Engineering an antibody Fv against a DUF4290 domain-containing protein

The target is a DUF4290 domain-containing protein from the Bacteroidota/Chlorobiota group.

Target sequence: MSYDRDILDRKVGRNAQLFAQAIARLDTARARFPYLRILVCLIEKAHPEWTRPEPRPRRVARLAEKMSGGALCPEEVAAVAQARDDERSPRSNGQKVKR

Starting Fv, with heavy chain (HC) and light chain (LC) each numbered sequentially: VH: QVQLQQSDAELVKPGASVKISCKASGYTFTNYQIHWAKQKPEQGLEWIGYIYPGDGTTKYNEKFKGKATLTADKSSSTAYMQLNSLTSEDSAVYFCKRYHHSHWGQGTTLTVSS VL: DIQMTQSPASLSVSVGETVTITCRASENINYFLAWYQQKQGKSPQLLVYAANILEDGVPSRFSGSGSGTQYSLKINSLQSEDFGSYYCQHLFSLPETFGGGTRLEIK

All structures and binding outcomes here are computed predictions, and none comes from an assay.

The first step swaps LC Asn52→His in CDR-L2. Predicted binding is essentially unchanged, so the starting design remains the current lead. Both side chains only graze target Gln82, leaving little to gain or lose. Elsewhere, a hydrogen bond from HC Tyr50 to the backbone of target Asp27 disappears without evident cost.

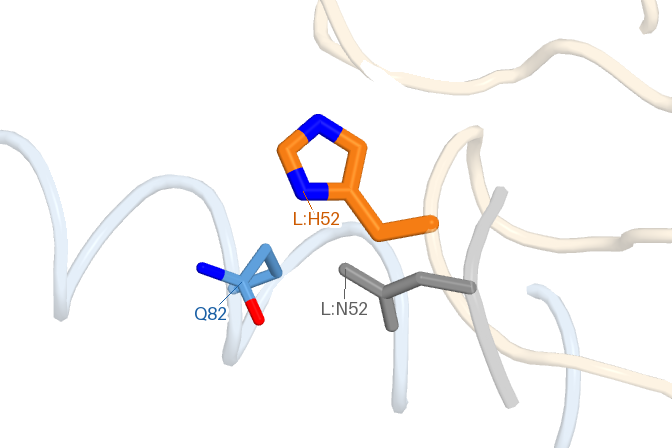
LC Asn52→His beside target Gln82, with the old side chain in gray, the new one in orange and the target in blue. Only one of the repeated predictions is pictured each time, with dashes for its possible hydrogen bonds; some don't hold up in repeat predictions, and the text doesn't count them.

Next comes LC Phe92→Tyr in CDR-L3. The modelled interaction holds steady, and the swap is not kept. Phenylalanine rests against target Ala29, Arg30 and Phe33, while the more polar tyrosine packs against Arg30 alone. Both make a backbone-to-backbone hydrogen bond with Arg30, which may matter more than the ring contacts.

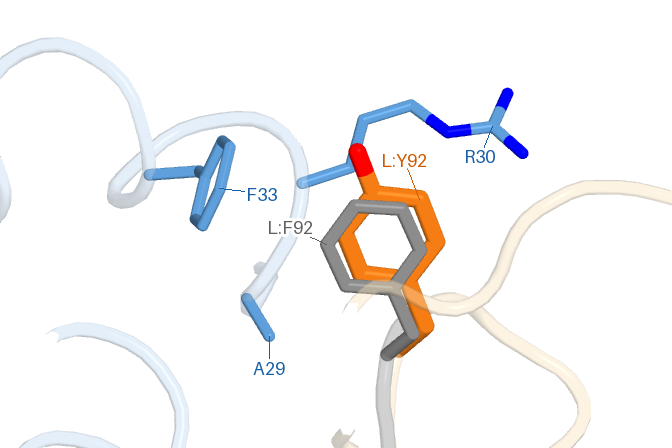
LC Phe92→Tyr with target Ala29, Arg30 and Phe33.

LC Ala50→Asn, in CDR-L2, gives a poorer predicted binder and is dropped. The alanine methyl fits against Ala78 and Ala79 on a target helix. Asparagine gains a hydrogen bond to the backbone of target Glu75 but leaves Ala78. Although some contacts form elsewhere, LC Tyr31 loses target Ala79 and Gln82, and LC Phe32 loses target Val80. The larger side chain probably disturbs a close fit along the helix.

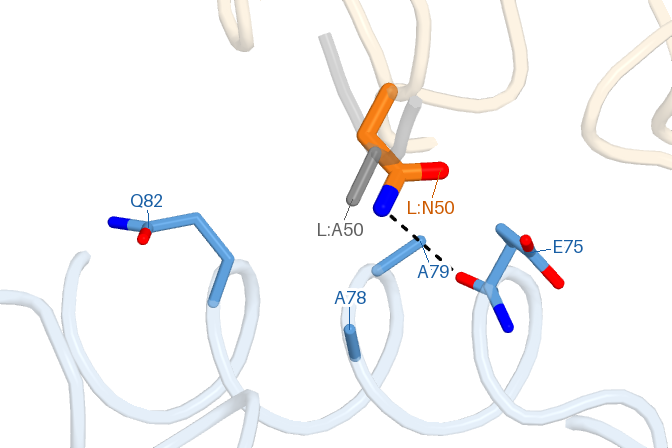
LC Ala50→Asn with target Glu75, Ala78, Ala79 and Gln82.

With LC Phe32→Gly in CDR-L1, predicted binding stays about level, and the current lead stands. The ring lies among target Ala29, Phe33, Glu76, Ala79 and Val80, whereas glycine scarcely reaches Ala79. New contacts may compensate: LC Phe92 settles against target Glu75 and Glu76, and HC His101 makes a backbone hydrogen bond to Glu75. LC Glu55 also no longer sits close to that like-charged target residue.

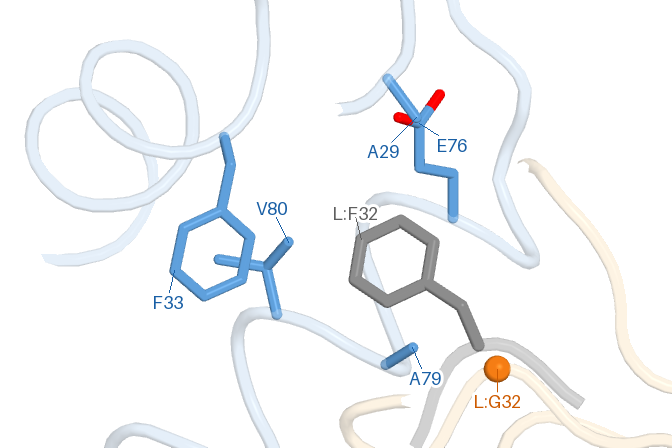
LC Phe32→Gly with target Ala29, Phe33, Glu76, Ala79 and Val80.

The next step combines HC Tyr99→Phe in CDR-H3 with LC Phe92→Gln and LC Leu94→Ala in CDR-L3. It is predicted to impair binding severely, and all three are discarded. No reliable pose emerges, so only the old contacts offer clues. The swaps remove the hydroxyl of a tyrosine that hydrogen-bonds to target Arg32, the ring against target Ala29, Arg30 and Phe33, and most of the side chain against target Thr28. Their separate costs are unknown.

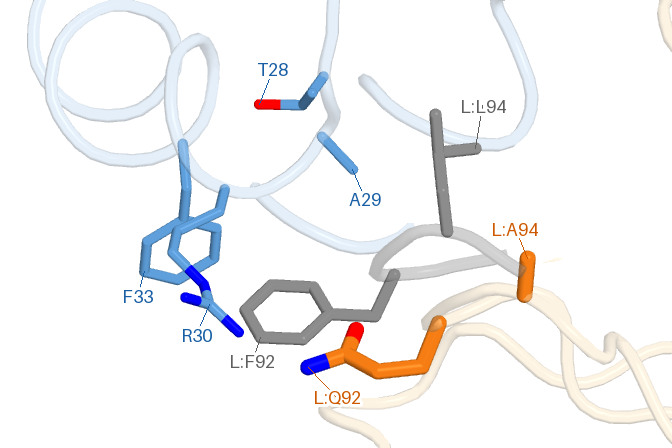
LC Phe92→Gln and LC Leu94→Ala with target Thr28, Ala29, Arg30 and Phe33.

LC Phe32→Lys makes the modelled interaction much weaker and is rejected. The Fv can no longer be placed on the target with confidence. Since glycine is tolerated here, losing the ring is an unlikely explanation by itself. More plausibly, a long, charged side chain is costly to bury in this largely nonpolar patch, even with target Glu76 nearby.

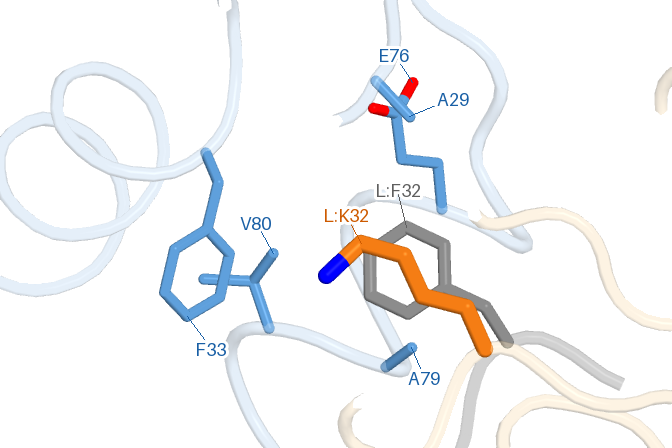
LC Phe32→Lys with target Ala29, Phe33, Glu76, Ala79 and Val80.

LC Phe92→Val leaves predicted binding much as it is, and phenylalanine stays. Valine gives up the packing against target Ala29, Arg30 and Phe33 but preserves the main-chain hydrogen bond with Arg30. Together with the tyrosine result, this suggests that the ring is dispensable when the rest of the interface is intact.

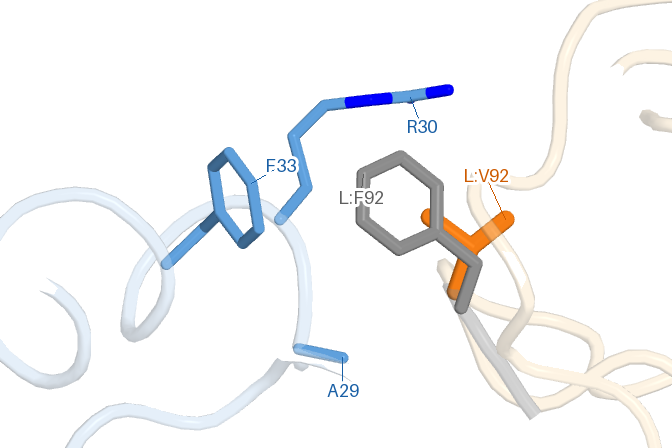
LC Phe92→Val with target Ala29, Arg30 and Phe33.

In CDR-H2, HC Lys59→Phe has little effect on the modelled interaction and is not adopted. Lysine lies against target Asp27 and forms a salt bridge with it, while phenylalanine finds no lasting partner. Either the bridge is worth little, or its loss is offset at target Glu75, which gains a backbone hydrogen bond from HC His101 and is no longer close to LC Glu55.

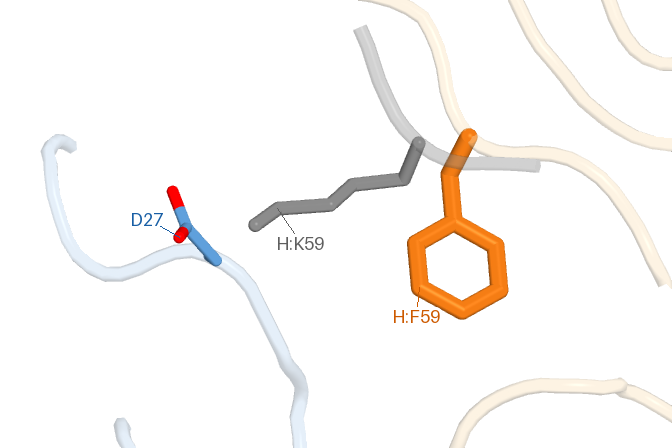
HC Lys59→Phe with target Asp27.

HC His100→Ser, in CDR-H3, is predicted to improve binding, and this variant becomes the current lead. Histidine packs against target Cys73 and Pro74, where a loop runs into a helix, whereas serine only brushes Cys73 and Glu75. The contacts do not explain the gain, though a smaller residue may be easier to accommodate here.

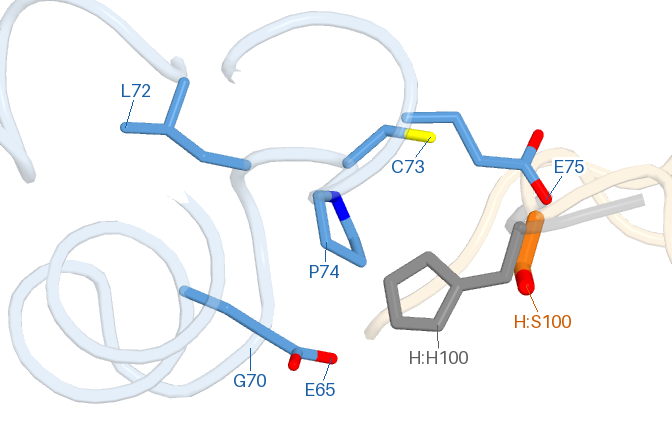
HC His100→Ser with target Glu65, Gly70, Leu72, Cys73, Pro74 and Glu75.

Three swaps follow together: LC Glu27→Asp in CDR-L1, LC Tyr49→Glu in the framework and LC Ala50→Val. The result is a far poorer predicted binder and is set aside. With no dependable pose, any cause must be inferred from the current lead. Aspartate shortens the side chain that pairs with target Arg30, glutamate puts a negative charge where tyrosine meets target Glu75, and valine adds bulk against target Ala78 and Ala79. Any of these could contribute.

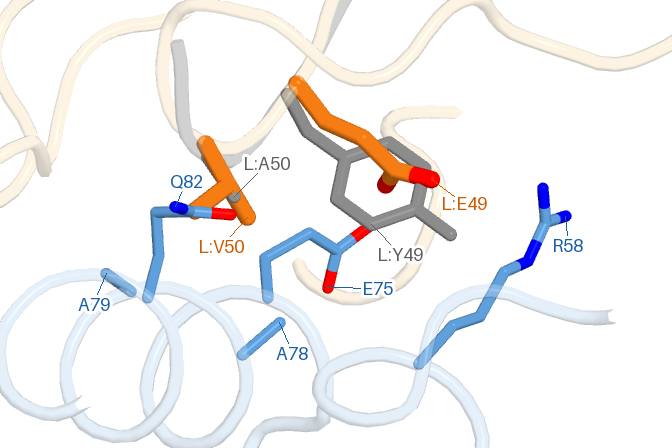
LC Ala50→Val and LC Tyr49→Glu with target Arg58, Glu75, Ala78, Ala79 and Gln82.

HC His101→Tyr in CDR-H3 is roughly neutral for predicted binding, so histidine remains. Each ring leans on target Glu75, and at this stage one seems to serve as well as the other.

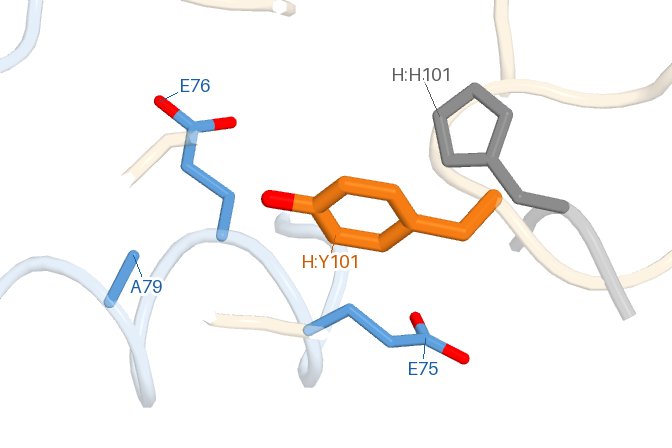
HC His101→Tyr with target Glu75, Glu76 and Ala79.

One position along, HC Ser102→Asp is predicted to stabilize the complex and joins HC Ser100 in the current lead. Old and new residues alike make only glancing contact with target Glu75, so the benefit appears indirect. HC His101 now packs against target Glu65 and hydrogen-bonds to it, while HC Tyr32 loses its own bond to that glutamate. LC Tyr49 also gains contact with target Ala78. Aspartate may favor a better-fitting arrangement of CDR-H3.

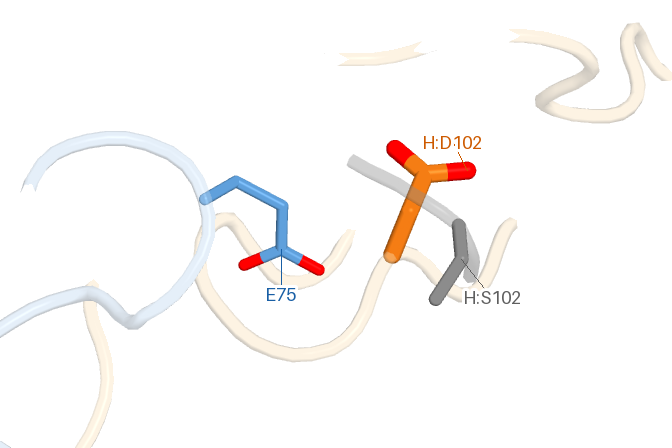
HC Ser102→Asp with target Glu75.

The next step brings together HC Gly54→Asp in CDR-H2, HC His101→Tyr, and LC Tyr31→Lys in CDR-L1. The modelled interaction gets far weaker, and the current lead is unchanged. HC position 54 has no stable contact before or after. At LC position 31, tyrosine lies along target Ala79, Gln82, Ala83 and Asp86 and hydrogen-bonds to Asp86, while lysine keeps only Asp86, as a salt bridge. HC Tyr101 rests on target Cys73 and Glu75 but lacks the histidine's hydrogen bonds to Glu65 and Glu75. This once-neutral swap may be costly now that histidine does more, although the step does not isolate it.

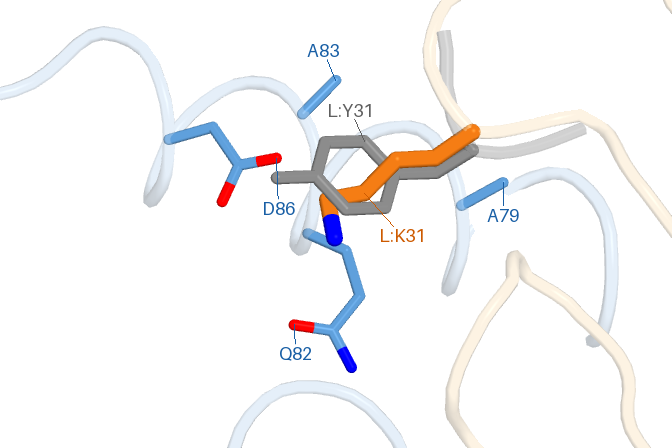
LC Tyr31→Lys with target Ala79, Gln82, Ala83 and Asp86.

LC Tyr31→Lys appears again, now with HC Tyr32→His in CDR-H1 and HC Tyr52→Arg in CDR-H2. This variant is a better predicted binder, and all three swaps enter the current lead. Where HC Tyr52 has no steady partner, arginine hydrogen-bonds to the backbone of target Arg25 and Leu26 and forms a salt bridge with Asp27. Its guanidinium group, with several donors, suits this end of a helix and the adjoining loop, despite the positive charge of target Arg32 nearby.

LC Lys31 pairs with target Asp86 and this time also lies along Gln82 and Ala83, while HC His32 gives up the tyrosine's faint contacts with target Glu65 and Gly70. Elsewhere, HC Tyr99 gains a hydrogen bond to target Glu76, HC Asp102 gains a backbone hydrogen bond to target Glu75, and LC Glu55 is no longer close to Glu75. The arginine is a plausible source of the gain, but the credit belongs to the set.

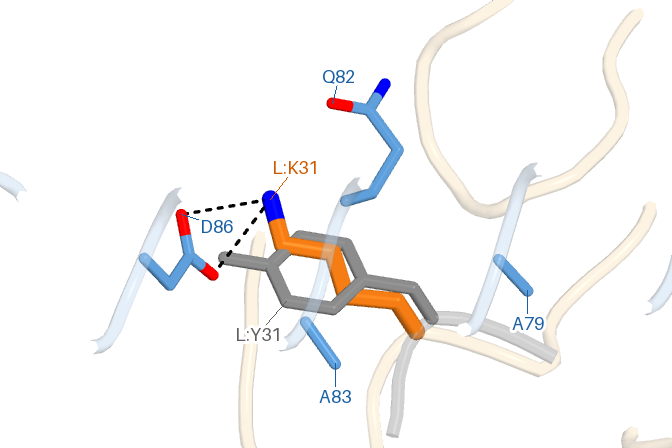
LC Tyr31→Lys with target Ala79, Gln82, Ala83 and Asp86.

HC Arg52→Lys, LC Asn30→Ser in CDR-L1 and LC Ala50→Val together are predicted to destabilize the complex greatly, and none is kept. Lysine retains the salt bridge to target Asp27 and the bond to the Arg25 backbone, but misses Leu26. Serine loses the asparagine's contact with target Phe33, and valine touches target Glu75 and Ala79 instead of Ala78 and Ala79. The recently gained hydrogen bonds of HC Tyr99 and HC Asp102 also vanish. Crowding at LC position 50 would fit the earlier results, but it is only one candidate.

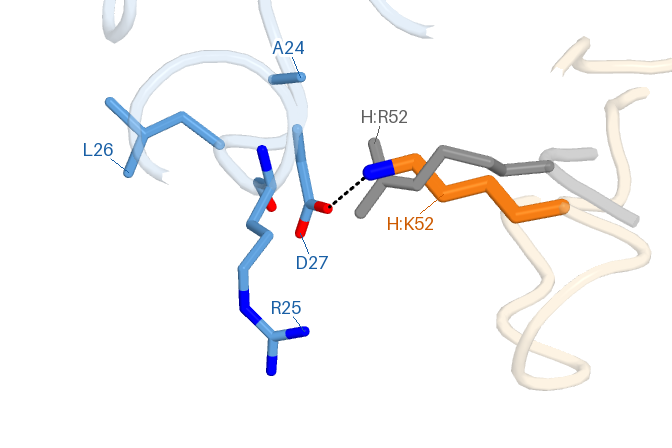
HC Arg52→Lys with target Ala24, Arg25, Leu26 and Asp27.

With HC Asp102→Gly, the modelled interaction gets weaker, so aspartate stays. The backbone hydrogen bond to target Glu75 is lost, and LC Glu55 again sits near that acidic residue. HC Tyr99 loses its bond to target Glu76, HC His101 its packing against target Glu65, and LC Lys31 its contact with target Ala83. Flexible glycine may loosen CDR-H3, consistent with a structural role for aspartate.

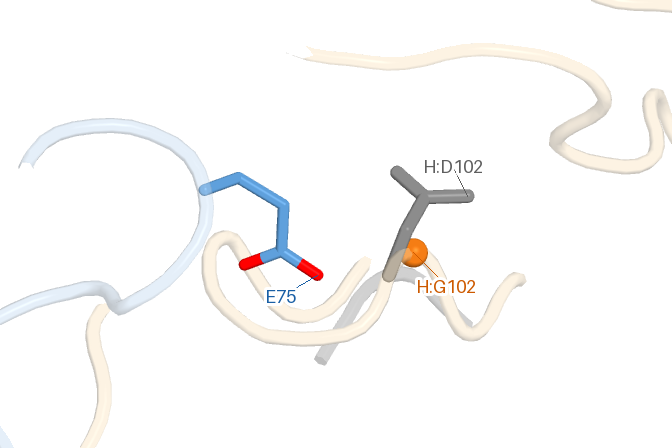
HC Asp102→Gly with target Glu75.

Within CDR-H2, the combination of HC Arg52→Trp, HC Gly54→Asp and HC Thr57→Asn is predicted to impair binding and is dropped. Tryptophan rests on target Ala71 and makes none of the arginine's bonds to Arg25, Leu26 and Asp27. HC Asp54 adds a salt bridge with target Arg25, and HC Asn57 turns a marginal contact with target Asp27 into a hydrogen bond. These additions apparently fall short of replacing the arginine's network.

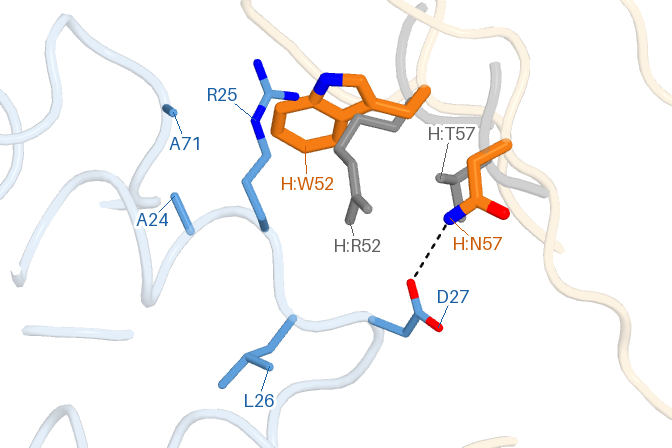
HC Arg52→Trp and HC Thr57→Asn with target Ala24, Arg25, Leu26, Asp27 and Ala71.

HC Arg52→Trp and HC Thr57→Asn are then combined with LC Leu91→Phe in CDR-L3. The variant is a much poorer predicted binder, and the current lead stands. Tryptophan again trades the arginine's bonds for target Ala71, and asparagine, like threonine, hardly reaches target Asp27. Leucine only skims target Ala29, whereas phenylalanine presses on Glu76. In CDR-H3, HC Ser100 loses the packing it has by now acquired against target Cys73, HC His101 loses target Glu65, and HC Asp102 comes close to the like charge of target Glu75. The added bulk may displace this loop, though no single swap can be blamed.

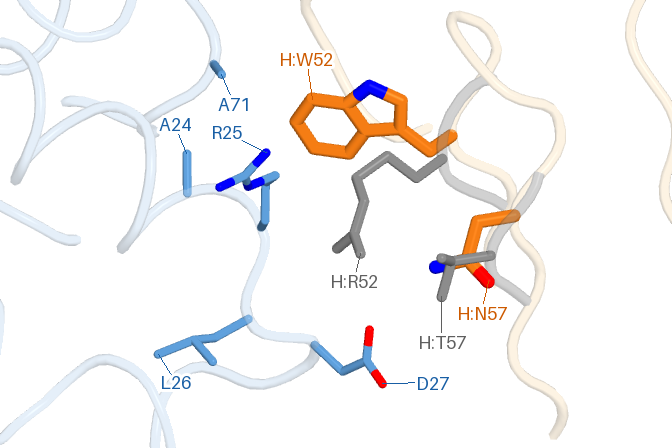
HC Arg52→Trp and HC Thr57→Asn with target Ala24, Arg25, Leu26, Asp27 and Ala71.

The best design overall carries HC Tyr32→His, HC Tyr52→Arg, HC His100→Ser, HC Ser102→Asp and LC Tyr31→Lys. It is a far better predicted binder than the starting Fv, and its interface is modelled with confidence.

Final sequence: VH: QVQLQQSDAELVKPGASVKISCKASGYTFTNHQIHWAKQKPEQGLEWIGYIRPGDGTTKYNEKFKGKATLTADKSSSTAYMQLNSLTSEDSAVYFCKRYSHDHWGQGTTLTVSS VL: DIQMTQSPASLSVSVGETVTITCRASENINKFLAWYQQKQGKSPQLLVYAANILEDGVPSRFSGSGSGTQYSLKINSLQSEDFGSYYCQHLFSLPETFGGGTRLEIK

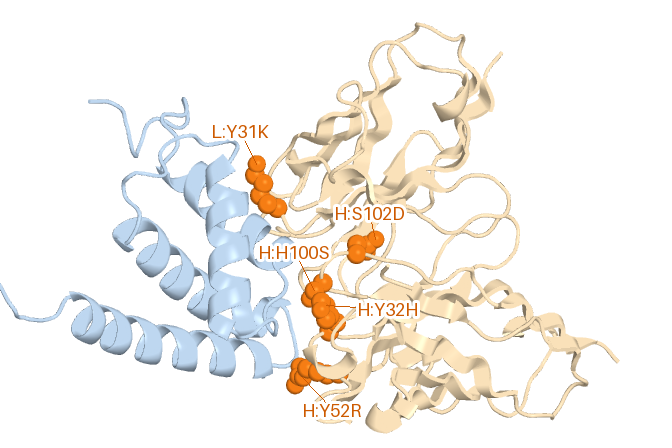
The whole final complex, with the target in pale blue, the binder in pale orange and the side chains that differ from the start as orange spheres.

Against this target, the predictions favor a heavy chain that supplies well-placed polar groups. Arginine is the preferred residue at HC position 52, where it reaches target Asp27 and the neighboring backbone, although every comparison there involves other swaps. In CDR-H3, they favor a small serine at HC position 100 and aspartate, over serine or glycine, at HC position 102. In that setting, HC His101 hydrogen-bonds to target Glu65 and Glu75, and HC Tyr99 to target Glu76.

On the light chain, the predictions favor a close fit along the target helix that carries Ala78 and Ala79. LC position 50 is best left as alanine, since every variant with a larger residue there fares worse. LC position 32 accepts phenylalanine or glycine, LC position 31 can engage target Asp86 with tyrosine or, in suitable company, lysine, and LC position 92 keeps its backbone bond to target Arg30 with phenylalanine, tyrosine or valine. The models argue most directly against lysine at LC position 32, asparagine at LC position 50 and glycine at HC position 102. More tentatively, they disfavor an acid at LC position 49, facing target Glu75, and bulky swaps that cost CDR-H3 its hold on target Glu65.